# A nanobody against the putative F-box protein PP2-B12

Let's begin with a tryptophan. It sat in a loop of our target, and side chains from all three of the starting nanobody's binding loops, the CDRs, gathered against it. The target was the putative F-box protein PP2-B12, isoform X2, from Caesalpinioideae, possibly just one domain of it. Every structure you'll meet was computed, and every verdict on binding was a prediction from those models, not a measurement.

Here is the target: MASHDGQHKVTSSSNAHWKGDGTYEGDLEFSGLFRVPVRALNIVWGNDPRFWQFMYLKDDESRLIGFNQCALLVQVNWIEVTGKIPLSLLYRASSPTRYEIYYVVKFRVDAFGWHSAPIKFKVRLNNNNNNNNNGKEEEEEEEESEYEKSIIFEAYRKKQEEWHEIPGGEFSVSKKEGFVEFGMFEVESAWWKGNMVLAGVKIKAIV

And the starting nanobody: EVQLVESGGGLVQAGGSLRLSCVASGITVEDSPLAWYRQPPGNERDWVATIGTSIIRYADSVKGRFTVSRDNAKNTLYLQMNSLEPEDTATYYCWDYPNAIWGQGTLVTVSS

Numbering runs sequentially along each chain, without an antibody scheme. Our tryptophan was the target's W78, met by the binder's P33, T50, I55 and Y97. Nearby, CDR1 touched the target's H17, CDR2 hydrogen-bonded to its strand residue E80, and CDR3 reached its W45, R50 and F51.

A script chose the substitutions, all in the binder. Each trial was built on and compared with the best design so far, which I'll call the parent sequence.

## Trial 1: G52F

We started in CDR2, where G52 only grazed the target's W78 and E80. Phenylalanine there was expected to hurt, and the model could no longer place the binder reliably. Perhaps the ring had no room, or the loop needed glycine's backbone freedom.

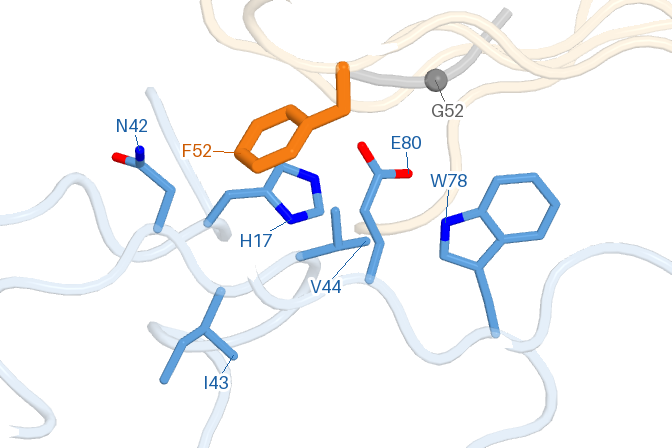
G52F near the target's W78 and E80, with the old side chain gray, the new one orange and target residues blue. Dashes in these pictures mark polar contacts in a single prediction; only those that persist from model to model count as bonds in the text.

## Trial 2: S54Y and P98L

S54 in CDR2 hydrogen-bonded to the target's E80 through both backbone and side chain, while P98 in CDR3 lay against the target's W45 and F51. Enlarging both brought a predicted loss, with no dependable pose. Either substitution could have been responsible.

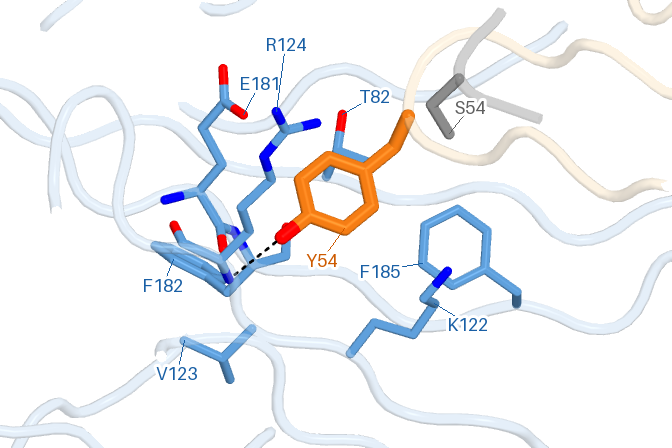
S54Y with the target's T82, K122, E181 and F185.

## Trial 3: P98A

Now take that same proline, resting on the target's W45 and F51, and make it alanine. This was a large predicted gain, and it entered the parent sequence.

Alanine still touched both rings, but the binder shifted. Its T53 reached the target's H17 and its Y97 reached N77, while its P33 left V44. My inference is that removing proline's rigid ring let CDR3 settle more comfortably, with a methyl group sufficient for the aromatic patch.

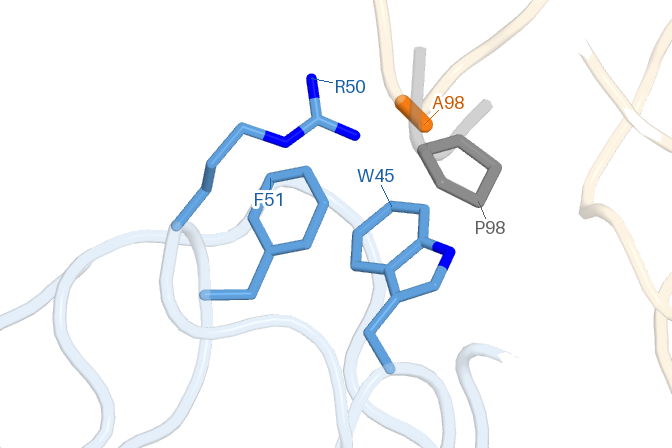
P98A beside the target's W45, R50 and F51.

## Trial 4: T53Q

In CDR2, T53 leaned on the target's H17 and V44 and hydrogen-bonded to E80. Glutamine was expected to help, so it was carried forward.

Q53 stayed against V44, gave up H17 and bonded to E80 through its backbone. As the pose moved, the binder's P33 regained V44 and its I55 met the target's F185. That added hydrophobic packing may explain the benefit.

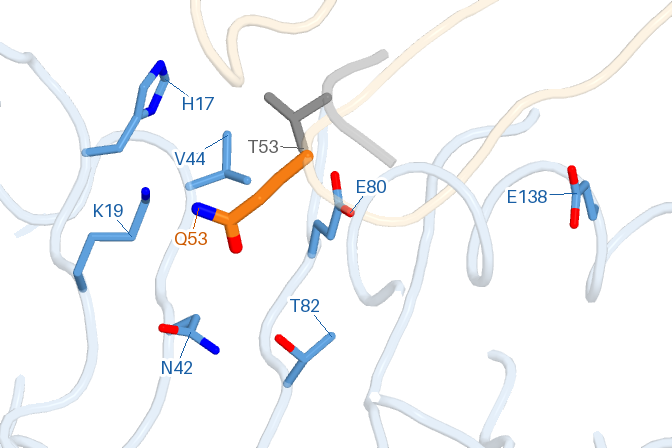
T53Q among the target's H17, V44 and E80.

## Trial 5: E30A and G52S

The backbone of E30 in CDR1 bonded to the target's H17, and G52 still skimmed W78 and E80. Together, these substitutions gave a large predicted loss and no trustworthy pose. Alanine could in principle have kept a backbone bond, so I suspect position 52, though the pair was never separated.

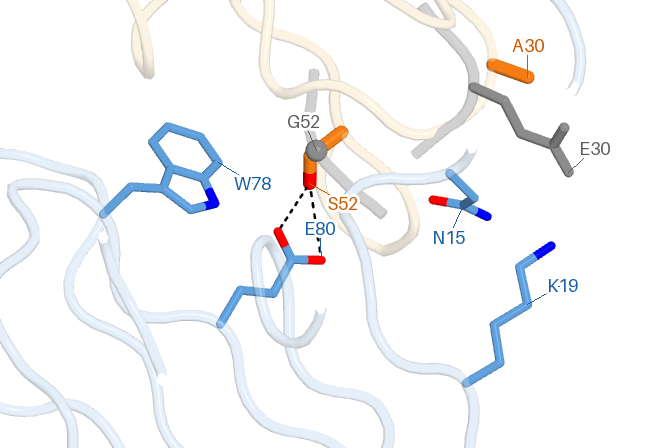
G52S and E30A with the target's N15, K19, W78 and E80.

## Trial 6: I27T and G52I

I27 in CDR1 had no lasting contact with the target, and G52 lay just within reach of the target's W78 and E80. This pair was expected to hurt badly. Once again, a design without that glycine had no reliable pose, although I27T may have contributed.

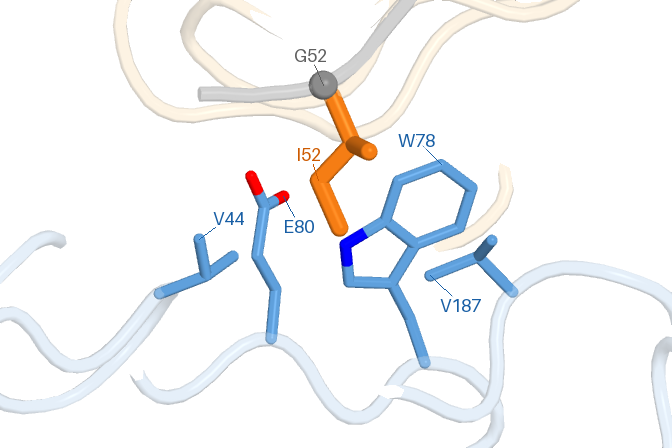
G52I laid onto the earlier design's pose, near the target's V44, W78, E80 and V187.

## Trial 7: R57Y

Farther along CDR2, R57 rested against the target's E188. Tyrosine produced a predicted loss.

The ring touched the target's K120, V187 and E188, but the binder moved, pulling its D31 off H17 and its P33 off V44. Extra contact in CDR2 seems to have come at CDR1's expense.

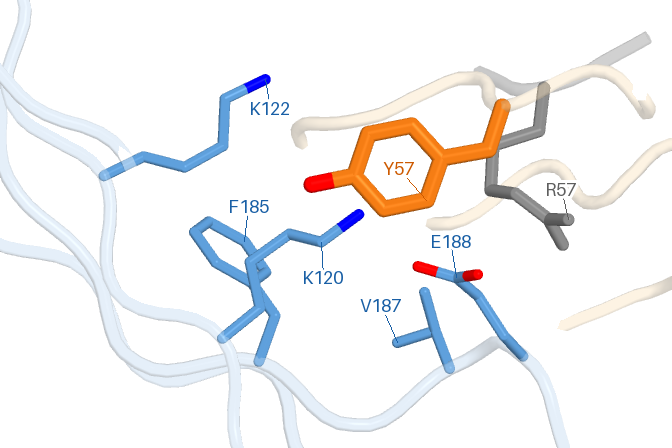
R57Y beside the target's K120, V187 and E188.

## Trial 8: Q53V and S54K

Both of these CDR2 residues bonded to the target's E80, and Q53 also touched V44. The double substitution was expected to hurt.

V53 packed against V44 and E80, and both backbone bonds survived. K54 formed a salt bridge with the target's E181, but serine's side-chain bond to E80 disappeared, as did the binder's D31 contact with H17. An exposed salt bridge may have been poor compensation.

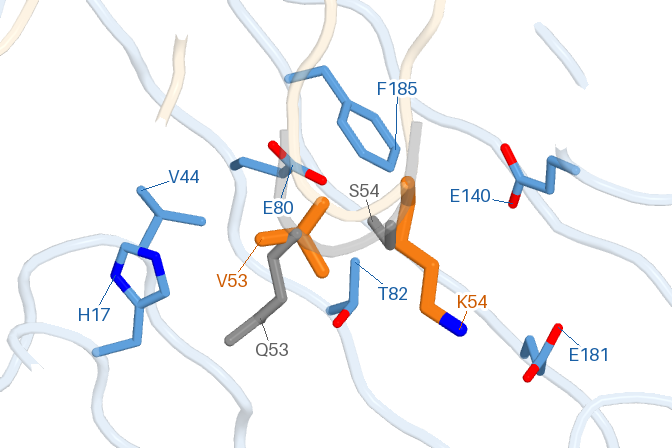
Q53V and S54K with the target's V44, E80 and E181.

## Trial 9: N99G

N99 in CDR3 hydrogen-bonded to the target's R50. With glycine, predicted binding was essentially unchanged, and the parent sequence stood. G99 made no steady contact, so the bond was apparently worth little, perhaps because water could replace it.

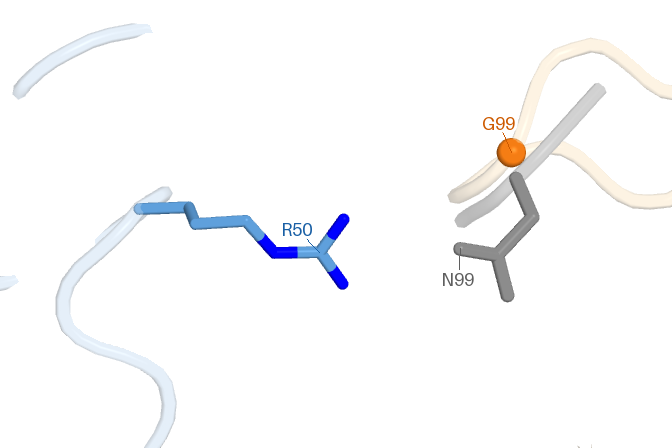
N99G opposite the target's R50.

## Trial 10: G26H and A98P

G26 in CDR1 stood clear of the target, while A98 sat on the target's W45 and F51. The result was a large predicted loss.

H26 reached the target's K9 and proline touched both rings, but the pose shifted and the binder's I55 lost F185. This looked like the earlier alanine benefit being undone, though histidine's share remained unknown.

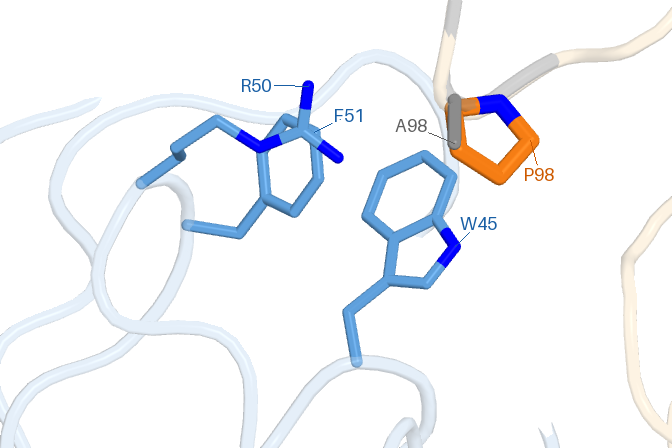
A98P against the target's W45, R50 and F51.

## Trial 11: S54Y

Here tyrosine alone replaced the serine that bonded to the target's E80. It was expected to hurt considerably.

Y54 kept the backbone bond and leaned on the target's T82, but the side-chain bond vanished and the binder moved. A short hydroxyl group probably suited that carboxylate in a way neither tyrosine nor lysine could match.

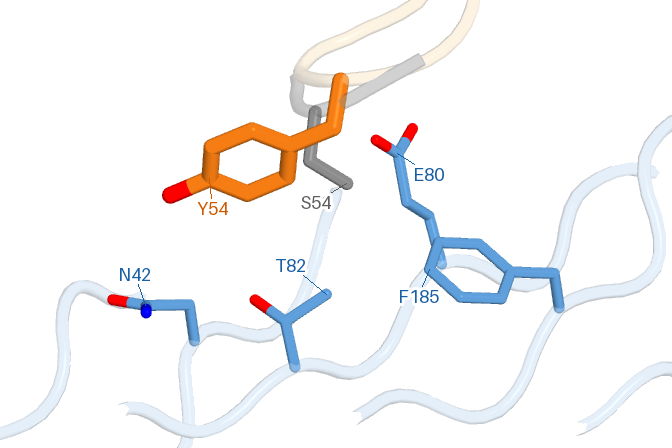
S54Y near the target's E80, T82 and F185.

## Trial 12: S32A and A100E

S32 in CDR1 hydrogen-bonded to the target's H17, whereas A100 in CDR3 had no regular partner. This pair delivered a predicted gain, and both joined the parent sequence.

A32 only brushed H17, but E100 packed against the target's W192 and hydrogen-bonded to it. Glutamate can accept a bond from the indole NH while its methylenes lie against the ring. That is an appealing explanation, but neither substitution was tried alone.

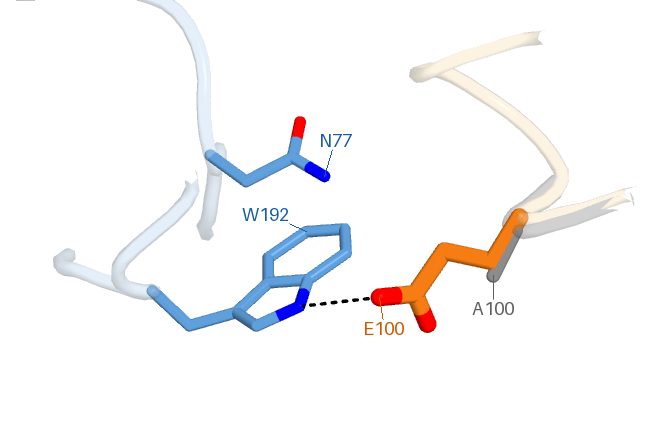
A100E with the target's N77 and W192.

## Trial 13: I51F

The binder's I51, in CDR2, made only glancing contact with the target's W78. Phenylalanine brought a large predicted loss.

It too scarcely touched W78. The binder's D31 lost a salt bridge to the target's K19 and gained contact with A16, while its Q53 engaged H17. Those exchanges hardly explained so large an effect; the ring may have disturbed the nanobody's own packing.

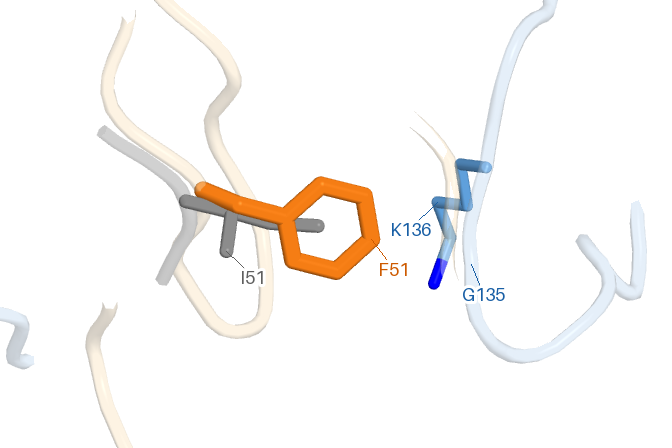
I51F with the target's G135 and K136.

## Trial 14: R57S and E100A

R57 lay against the target's E188, and E100 held its W192. Shortening both left the prediction about level, so the parent sequence stayed.

S57 hydrogen-bonded to E188, and A100 lost W192. In a shifted pose, the binder's W47, T50 and Q53 gained contacts with the target's E188, V187 and H17, respectively. Its D31 lost K19, P33 lost V44 and A98 lost F51. These changes may simply have cancelled.

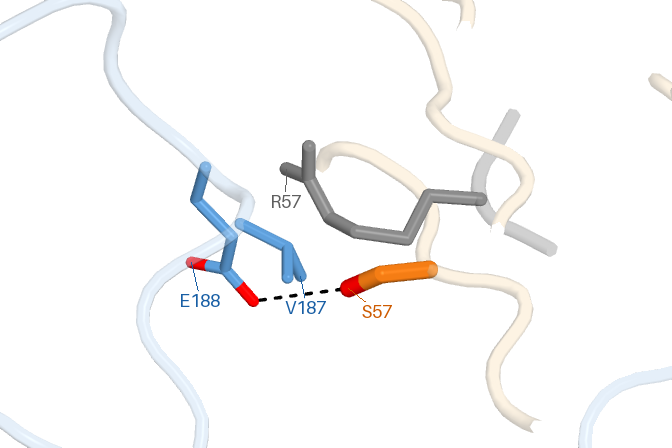
R57S beside the target's V187 and E188.

## Trial 15: A98P

This time proline alone replaced the alanine on the target's W45 and F51. It was expected to hurt.

Both ring contacts remained. The binder's Q53 gained the target's H17 and its R57 formed a salt bridge with E188, while its D31 lost K19. With the local partners unchanged, proline's backbone constraint again seemed the likeliest cause.

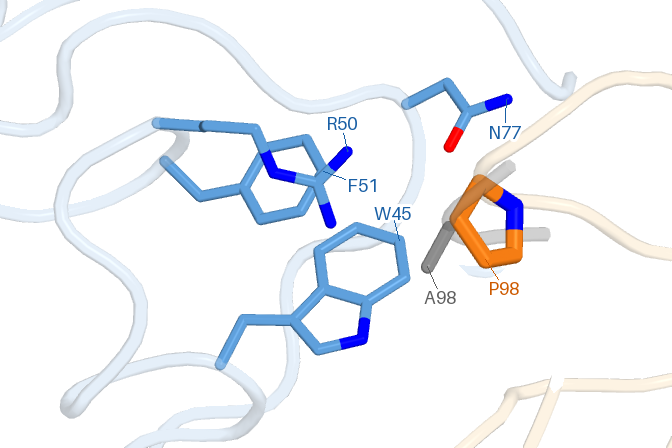
A98P among the target's W45, R50, F51 and N77.

## Trial 16: Q53S and A98P

Q53 touched the target's V44 and bonded to E80 through its backbone; A98 met the target's W45 and F51. Changing both gave a predicted loss.

S53 kept the backbone bond but no longer reached V44. P98 retained both rings, while the binder's Y97 slipped off W45. Proline alone had already been unfavorable, so serine's effect was unclear.

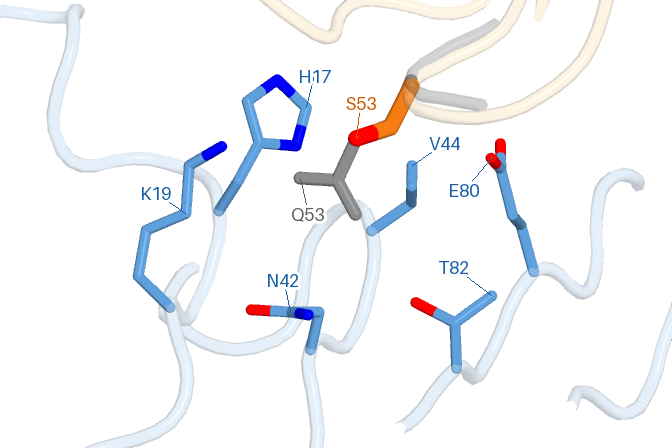
Q53S near the target's H17, V44 and E80.

## Trial 17: Q53R and N99K

These substitutions put positive charges at Q53, beside the target's V44 and E80, and at N99, partner of its R50. They were expected to hurt severely, and no reliable pose emerged. Lysine may have repelled R50, or arginine may have been crowded near the target's H17 and K19.

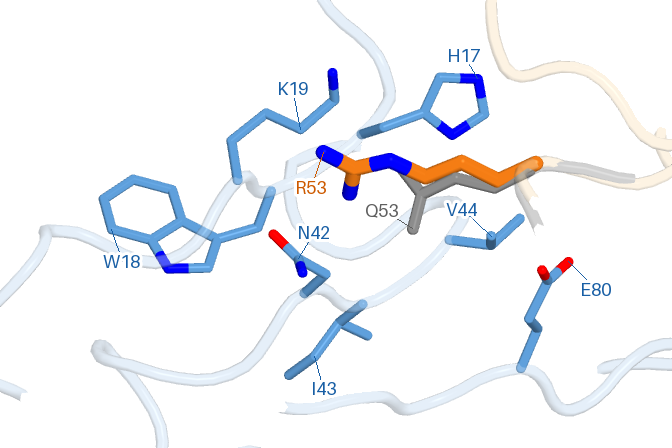
Q53R laid onto the earlier design's pose, near the target's H17, K19, V44 and E80.

## Trial 18: P33I

In CDR1, P33 nestled against the target's V44, W45 and W78. Isoleucine was a predicted loss.

It touched the same residues, but the binder shifted. Its Q53 gained the target's H17 and R57 gained V187, while D31 lost K19 and I55 lost F185. Here, proline's compact ring probably helped hold a favorable arrangement.

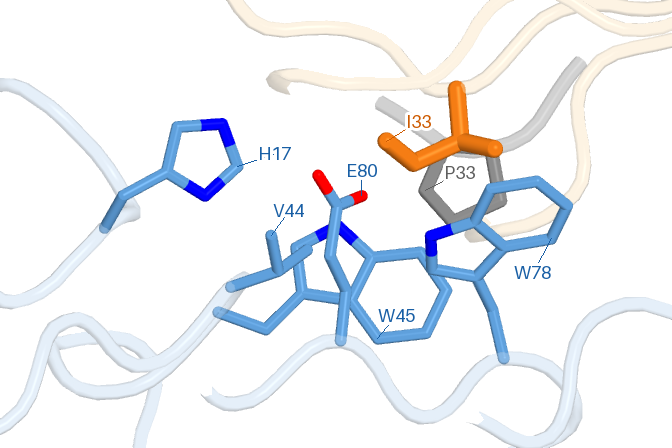
P33I against the target's V44, W45 and W78.

## The resulting design

The best design came from trial 12 and carried S32A, T53Q, P98A and A100E. It was a large predicted gain over the start, with a confidently modelled interface.

Its sequence: EVQLVESGGGLVQAGGSLRLSCVASGITVEDAPLAWYRQPPGNERDWVATIGQSIIRYADSVKGRFTVSRDNAKNTLYLQMNSLEPEDTATYYCWDYANEIWGQGTLVTVSS

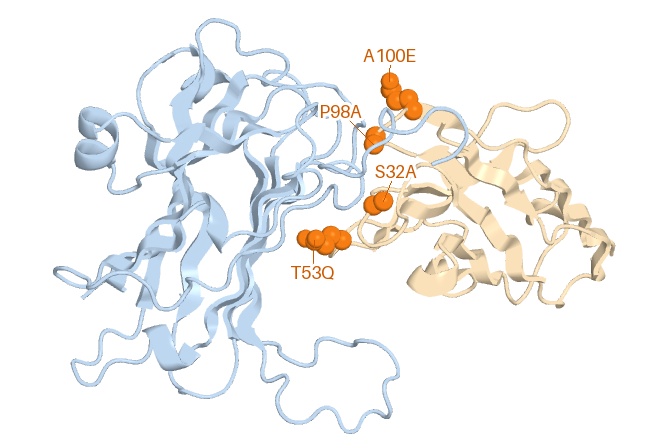
The final complex, with the target pale blue, the binder pale orange and side chains that differ from the start as orange spheres.

## What this target wants

So, back to our tryptophan. The predictions favored surrounding the target's W78 with the binder's P33, T50 and Y97, with I55 alongside on the target's F185 and V187. Against the target's W45 and F51, they clearly preferred a small alanine at binder position 98 to proline.

Around the target's E80, they favored the binder's G52, a glutamine at 53 reaching the target's V44, and a serine at 54 offering its hydroxyl. At the rim, the binder's D31 paired with the target's K19. Glutamate at binder position 100, reaching the target's W192, was favored together with A32, while the binder's N99 appeared dispensable.

The predictions argued against aromatic substitutions at binder positions 51, 52, 54 and 57, against isoleucine at 33, and against positive charges at 53 and 99 together. Above all, they favored side chains that let all three loops sit well at once, since a new contact in one place often came with a loss in another.